# Changes to a nanobody against a Bradyrhizobium DUF6894 protein

The target was a DUF6894 domain-containing protein from Bradyrhizobium.

Target sequence: MRTYYFDMKDGVPARDRVGLAFASDADAIRHSELMAKQIRDRQPIGDVDRHIVIVDDLGKEIHRQAIYPGGV

Starting nanobody, numbered sequentially along the chain: QVQLQESGGGLVQAGGSLRLSCAASGIIGVVISMAWYRQTPGKQRERIAIIKLGGITQYVDSVKGRFTISRDDAKNTMYLQMNSLIPEDTAVYYCNLRVYRGGRFVEFWGRGTQVTVSS

Co-folded model of the target and the binder:
Amino acid sequence: MRTYYFDMKDGVPARDRVGLAFASDADAIRHSELMAKQIRDRQPIGDVDRHIVIVDDLGKEIHRQAIYPGGV
Amino acid sequence: QVQLQESGGGLVQAGGSLRLSCAASGIIGVVISMAWYRQTPGKQRERIAIIKLGGITQYVDSVKGRFTISRDDAKNTMYLQMNSLIPEDTAVYYCNLRVYRGGRFVEFWGRGTQVTVSS
Repeated sequence: MRTYYFDMKDGVPARDRVGLAFASDADAIRHSELMAKQIRDRQPIGDVDRHIVIVDDLGKEIHRQAIYPGGV
Repeated sequence: QVQLQESGGGLVQAGGSLRLSCAASGIIGVVISMAWYRQTPGKQRERIAIIKLGGITQYVDSVKGRFTISRDDAKNTMYLQMNSLIPEDTAVYYCNLRVYRGGRFVEFWGRGTQVTVSS
């Protein structure tokens, strides 16, 4: 289990200071996909440039999950 | 305005149980997670339980098996069932929401409720 942090790309990062535990990078990425879908389901129109940013517990950015991937 | 109101705290003997509630009102945006934190004097605030999207829960080891987080979406209320309490559980307990709003993640906090466990 490793800790991952889920932040938002919006010019001034809001840092997730506690994080969530997952067994792998792939599991953390799948969680960001669920977050994006939950946001789309409730706010179906939004900024196509918004991304959820995943950072591992060594400070490395491992993924950017588009909230509105169909708009790219 | 988002407001979080905790209740259910108090004085209880070791081995006892309490149920904390967090009633949320005025939410604008998408709730991403709900969590309980606690803080003892001289220590940093610690997240002890979280309920995430998809209903997935995580706990710190010190409360796992004794505490249960849950929610009632119809009432916008989150609960923490606290069983087998020990004096080390004495703290101020805070509820926390993480919300997607205005293209950002924003956190909201309650004022806290005191839990005191006597031996």

All structures and all effects on binding were computed, not measured.

## L53I and I56S

In the binder's CDR2, Leu53 lay against the target's helical Leu34, Met35 and Gln38, while Ile56 had no lasting contact. The variant was predicted to bind more strongly than the start and became the reference, the design on which further changes were made. Ile53 kept the same partners and Ser56 found none, so the contacts did not explain the gain.

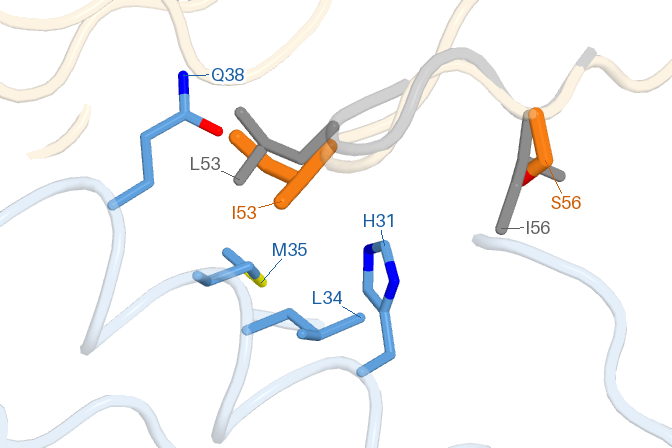
L53I and I56S near target His31, Leu34, Met35 and Gln38, with old side chains gray, new ones orange and target residues blue. Throughout, dashed lines are the polar contacts of just the one model drawn; some don't hold up in repeat predictions, and the text doesn't count them.

## Q58I and R98K

Gln58 in CDR2 hydrogen-bonded to the backbone of target Ala21. Arg98 in CDR3 bonded to the target's Phe6 backbone and formed salt bridges with Asp7 and Asp16. The predicted outcome was a large loss of affinity, with no reliable pose. Either change could have been responsible: isoleucine's side chain cannot hydrogen-bond, and lysine spans several acceptors less readily than arginine.

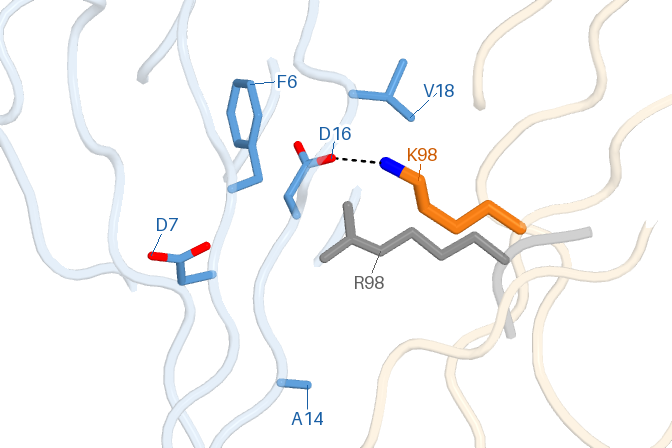
R98K near target Phe6, Asp7, Ala14, Asp16 and Val18.

## I50Y and G54D

In CDR2, Ile50 rested on target Leu20, and Gly54 grazed target Gln38. The model estimated that binding hardly changed, so the reference stayed. Tyr50 kept the Leu20 contact and, along with binder Lys52, bonded to the target's Ala21 backbone, while Asp54 only brushed target Leu34. Binder Gln58 lost its own bond to Ala21, so gains and losses may have cancelled.

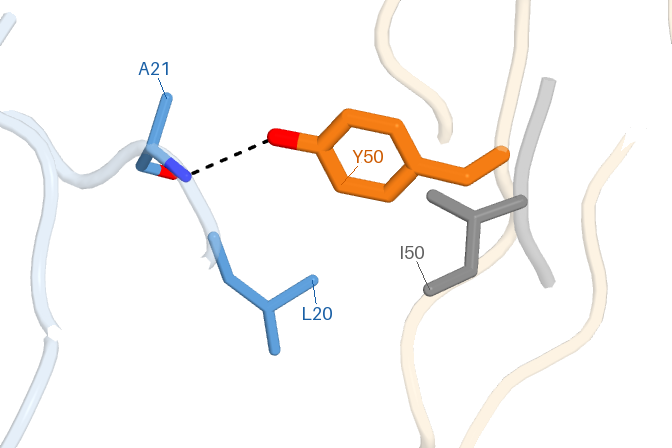
I50Y beside target Leu20 and Ala21.

## I50W

Binder Ile50, the neighbor of target Leu20, became tryptophan. With this change, the nanobody was expected to bind far worse. It could not be placed with confidence, perhaps because the indole was too broad for a space that had accepted tyrosine.

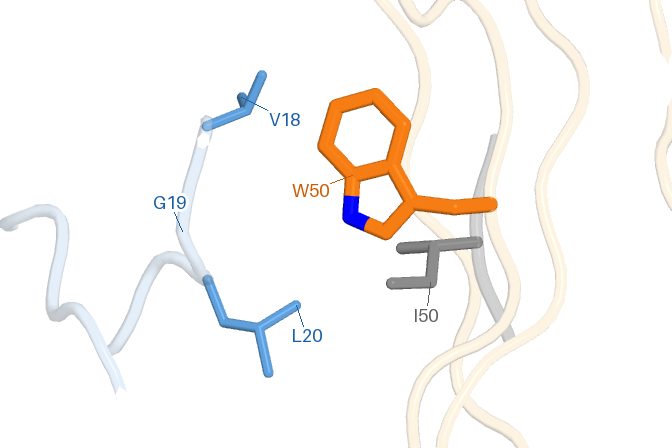
I50W beside target Val18, Gly19 and Leu20.

## I32L and G103L

Ile32 in CDR1 touched target Ile39, and the backbone of Gly103 in CDR3 bonded to target Arg50. In this variant, modelled binding was much weaker than in the reference, and the pose was uncertain. Losing glycine may have distorted the loop, though neither change was tested alone.

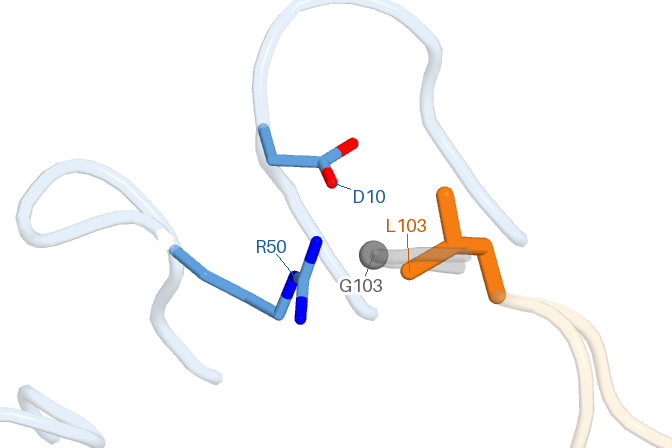
G103L near target Asp10 and Arg50.

## I50Y and F105R

Binder Ile50 contacted target Leu20, and Phe105 in CDR3 lay against target Asp7, Met8 and Met35. The prediction was a steep drop in affinity, without a dependable pose. Since Tyr50 had been tolerated earlier, the likelier cause was a charge replacing the ring beside the methionines.

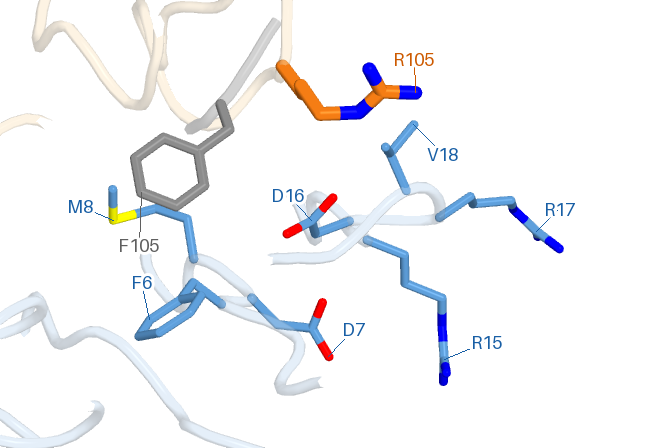
F105R near target Phe6, Asp7, Met8 and Arg15 through Val18.

## I50S and I53F

In CDR2, Ile50 met target Leu20, and Ile53 met target Leu34, Met35 and Gln38. The model estimated that these changes greatly diminished binding, and it gave no clear arrangement. Serine may have removed nonpolar contact, or phenylalanine may have crowded the helix.

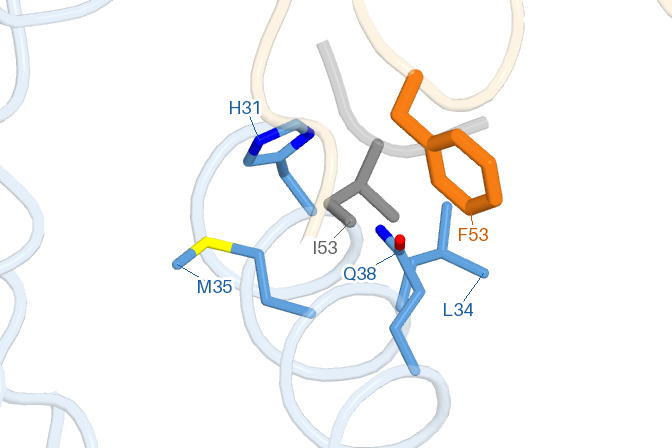
I53F beside target His31, Leu34, Met35 and Gln38.

## R98T and R104H

In CDR3, Arg98 engaged target Phe6, Asp7 and Asp16, whereas Arg104 skimmed target Met8 and Asp10. With both replaced, the nanobody was expected to bind much worse. No trustworthy pose emerged, plausibly because short, uncharged threonine could not replace the salt bridges.

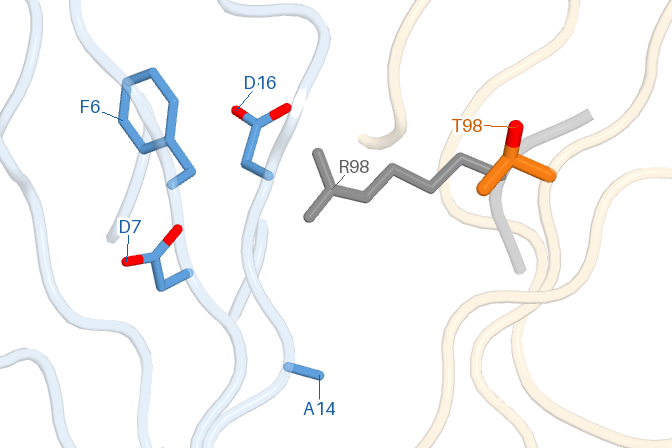
R98T near target Phe6, Asp7, Ala14 and Asp16.

## G54N and F105S

Binder Gly54 lightly touched target Gln38, and binder Phe105 sat against target Asp7, Met8 and Met35. Predicted binding was far weaker than in the reference, and the complex was poorly defined. Loss of the aromatic ring seemed the likelier cause, although Asn54 may have contributed.

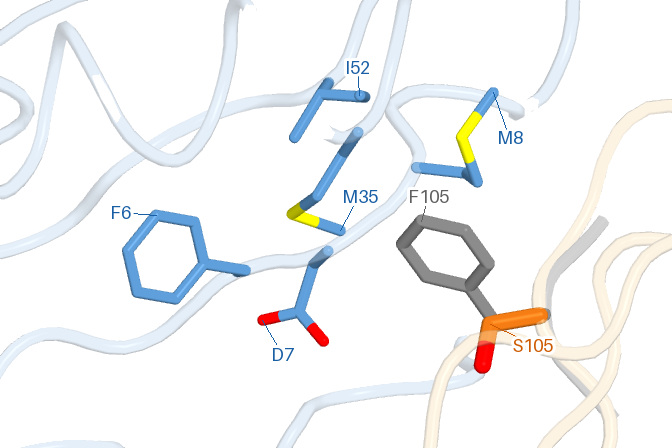
F105S laid onto the reference pose, with target Phe6, Asp7, Met8, Met35 and Ile52.

## F105Y

Binder Phe105, next to target Asp7, Met8 and Met35, gained a hydroxyl. The predicted outcome was a loss of affinity. The pose shifted, and Tyr105 bonded to the target's Phe6 backbone while lying against Arg15, Asp16 and Met35. CDR1 lost contact with target Ile39, Arg42 and Gln43, which may have outweighed the new interactions.

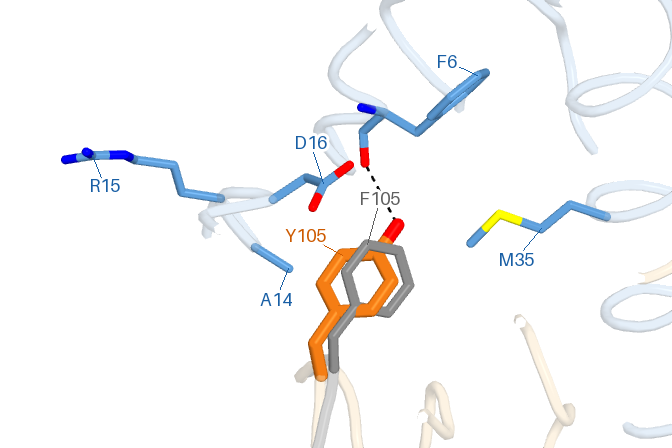
F105Y with the old binder laid onto the new pose, near target Phe6, Ala14, Arg15, Asp16 and Met35.

## Q58E and R104D

Binder Gln58 bonded to the target's Ala21 backbone, and binder Arg104 just reached target Met8 and Asp10. The model estimated about the same binding, and the reference was kept. Glu58 preserved the bond, while Asp104 touched target Gly11 and Val12 and bonded to the Val12 backbone. Both positions appeared to tolerate a negative charge, at least together.

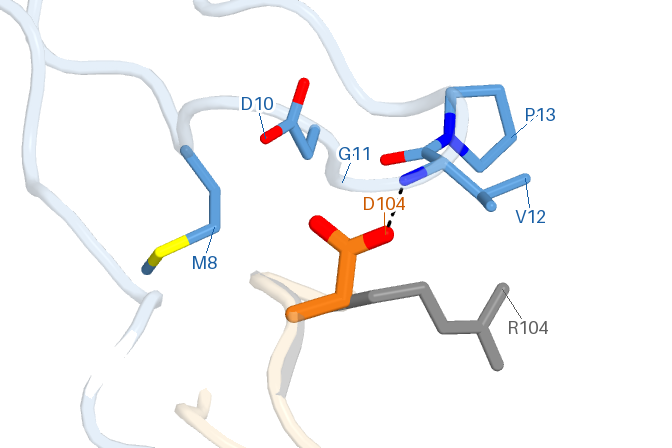
R104D near target Met8, Asp10, Gly11, Val12 and Pro13.

## I53R and R98K

Binder Ile53 leaned on target Leu34, Met35 and Gln38, and binder Arg98 held target Phe6, Asp7 and Asp16. With these changes, the nanobody was expected to bind far worse. Its placement was unresolved. A charge against the largely nonpolar helix patch, a weaker polar network at position 98, or both could explain this.

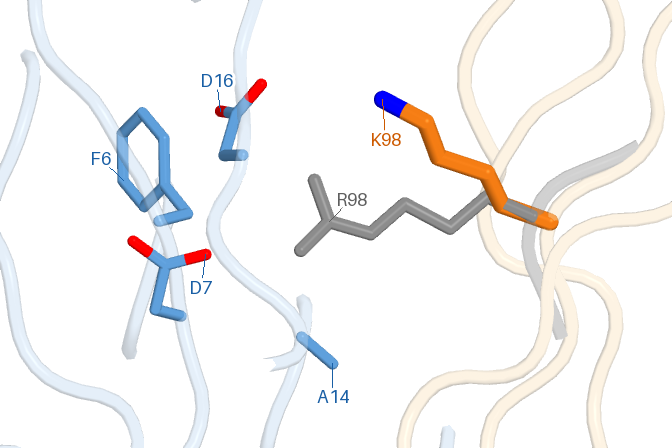
R98K laid onto the reference pose, with target Phe6, Asp7, Ala14 and Asp16.

## Q58L and Y100I

Binder Gln58 bonded to target Ala21, and Tyr100 in CDR3 nestled among target Met8, Ile39, Gln43 and Ile67. The variant's computed binding was much weaker than the reference's, with no credible pose. Leucine could not make the side-chain bond, and isoleucine probably lacked the ring's reach.

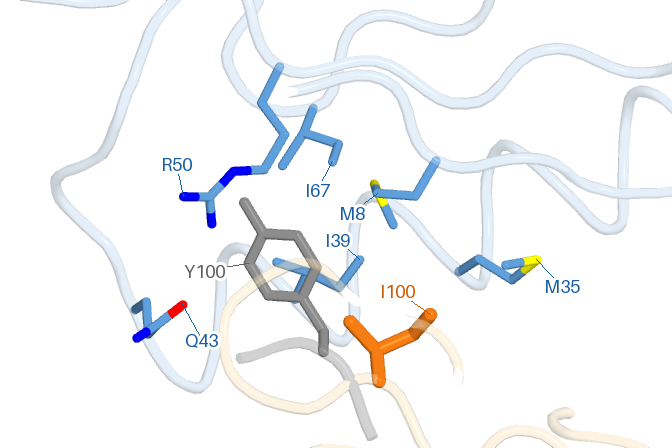
Y100I among target Met8, Met35, Ile39, Gln43, Arg50 and Ile67.

## V30D

Val30 in CDR1 pressed against target Gln38, Ile39, Arg42 and Gln43. The prediction for V30D was a large loss of affinity, and the pose was in doubt. Despite the nearby Arg42, this site probably needed nonpolar contact, since stripping water from a carboxylate is costly.

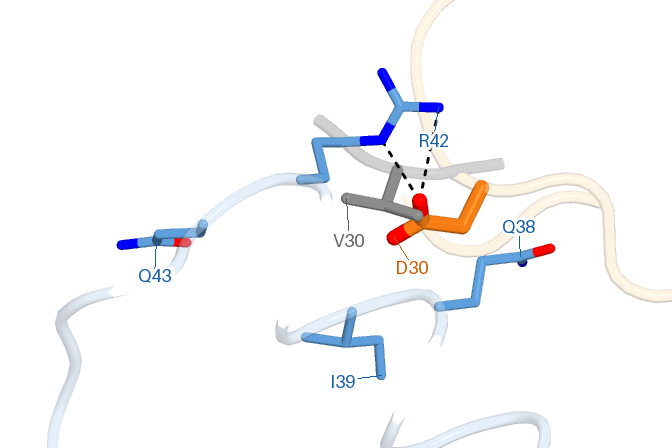
V30D beside target Gln38, Ile39, Arg42 and Gln43.

## Y100Q

Glutamine replaced binder Tyr100, which contacted target Met8, Ile39, Gln43 and Ile67. The model estimated that this sharply diminished binding, and it found no convincing complex. A flexible amide was probably a poor substitute for a ring among mostly hydrophobic neighbors.

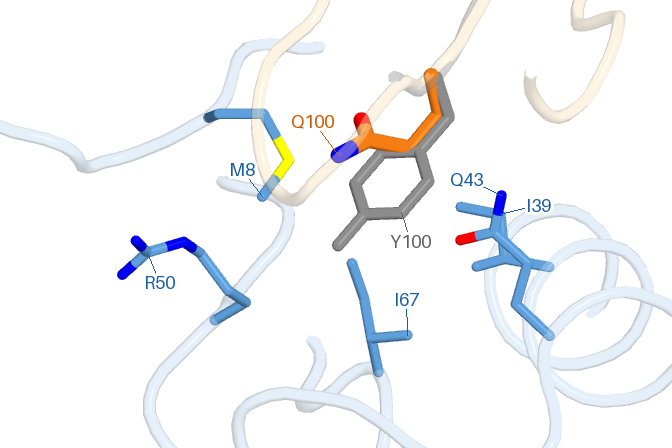
Y100Q laid onto the reference pose, with target Met8, Ile39, Gln43, Arg50 and Ile67.

## V99A

Val99 in CDR3 had no persistent contact with the target. With alanine there, the nanobody was expected to bind better, and this variant became the reference.

Ala99 made no lasting contact either, but the pose shifted. Binder Ile32 moved from target Ile39 to Met35, and binder Lys52 gained a bond to the target's Ala21 backbone and contact with Phe22. Binder Val30 left target Arg42 and Gln43. The benefit was presumably indirect, and these exchanges alone did not explain it, since they had also accompanied F105Y.

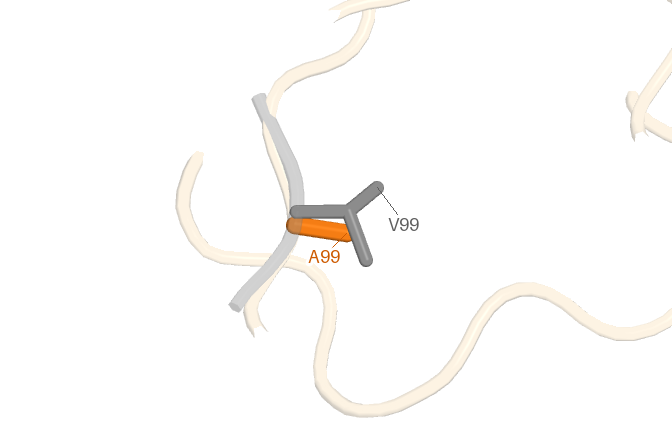
V99A with the old binder laid onto the new pose and no target residue close enough to draw.

## G29I and Y100F

Gly29 in CDR1 grazed target Arg42. Binder Tyr100 now lay against target Met8, Met35 and Ile39 and hydrogen-bonded to Arg50. In this variant, predicted binding was far weaker than in the reference, with no firm pose. Removing the hydroxyl may have broken the Arg50 bond, or isoleucine may have strained CDR1.

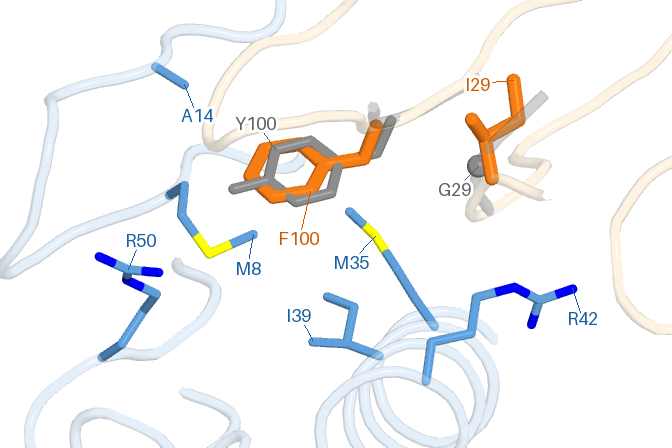
Y100F and G29I with target Met8, Ala14, Met35, Ile39, Arg42 and Arg50.

## R98K

In the current reference, binder Arg98 rested on target Val18. The predicted outcome of R98K alone was a loss of affinity. Lys98 only brushed target Phe6 and Asp16, and the pose shifted, undoing the contact exchanges seen with V99A. Arginine's longer side chain and flat head may have helped hold that orientation.

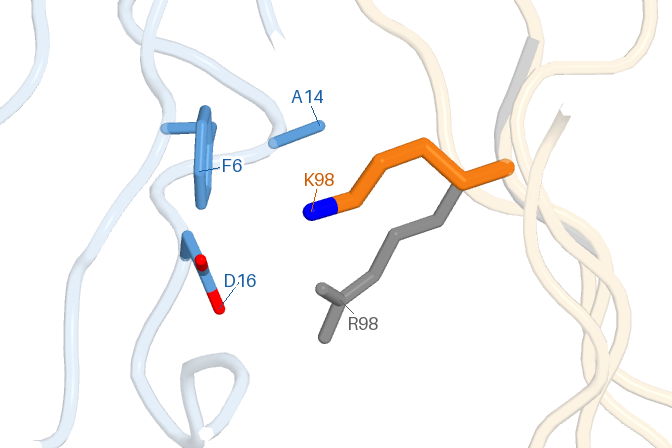
R98K with the old binder laid onto the new pose, near target Phe6, Ala14 and Asp16.

## I53L and F105Y

Binder Ile53 touched target His31, Leu34, Met35 and Gln38, and binder Phe105 touched target Met8, Ala14, Arg15, Asp16 and Met35. The model estimated that the pair boosted binding, and the variant became the reference.

Leu53 kept the helix contacts except Gln38. Tyr105 bonded to the target's Phe6 backbone and lay against Arg15, Asp16 and Met35. F105Y had been unfavorable earlier, so V99A may have positioned the ring to use its hydroxyl, although restoring Leu53 could also account for the gain.

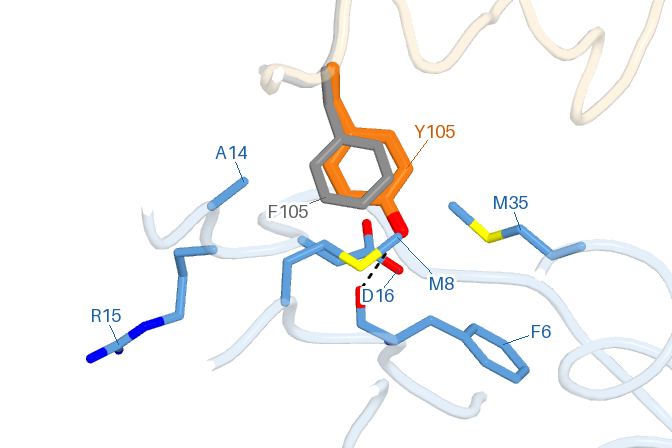
F105Y near target Phe6, Met8, Ala14, Arg15, Asp16 and Met35.

## The design with I56S, V99A and F105Y

The best design overall carried I56S, V99A and F105Y, with position 53 back at leucine. It was predicted to bind far better than the start, and its interface was modelled with confidence.

Final sequence: QVQLQESGGGLVQAGGSLRLSCAASGIIGVVISMAWYRQTPGKQRERIAIIKLGGSTQYVDSVKGRFTISRDDAKNTMYLQMNSLIPEDTAVYYCNLRAYRGGRYVEFWGRGTQVTVSS

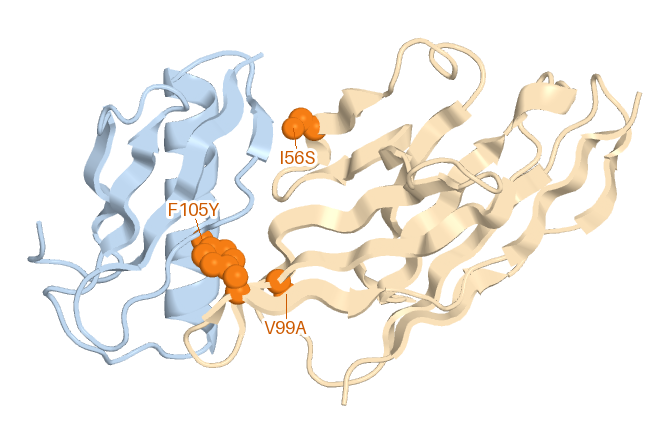
The final complex, with the target pale blue, the binder pale orange and side chains that differ from the start as orange spheres.

## What the target wanted from a binder

The predictions favored medium-sized aliphatic side chains, binder Val30, Ile32 and Leu53, along the target helix from His31 to Arg42. Beside them, binder Lys52 lay against target Leu20 and Phe22 and bonded to the Ala21 backbone.

In CDR3, they favored arginine at 98, which in the final design formed a salt bridge with target Asp16, touched Val18 and bonded to the Gly19 backbone. They also favored aromatic rings at 100 and 105, both against target Met35, with Tyr100 bonding to target Arg50 and Tyr105 to the target's Phe6 backbone. Alanine was preferred to valine at 99, and Tyr105 was favored only alongside Ala99 and Leu53.

The clearest changes to avoid were aspartate at 30, tryptophan at 50, lysine at 98 and glutamine at 100, each predicted to weaken binding alone. Paired changes argued less firmly against removing the ring at 105, placing phenylalanine or arginine at 53, and adding bulk at binder Gly29 or Gly103.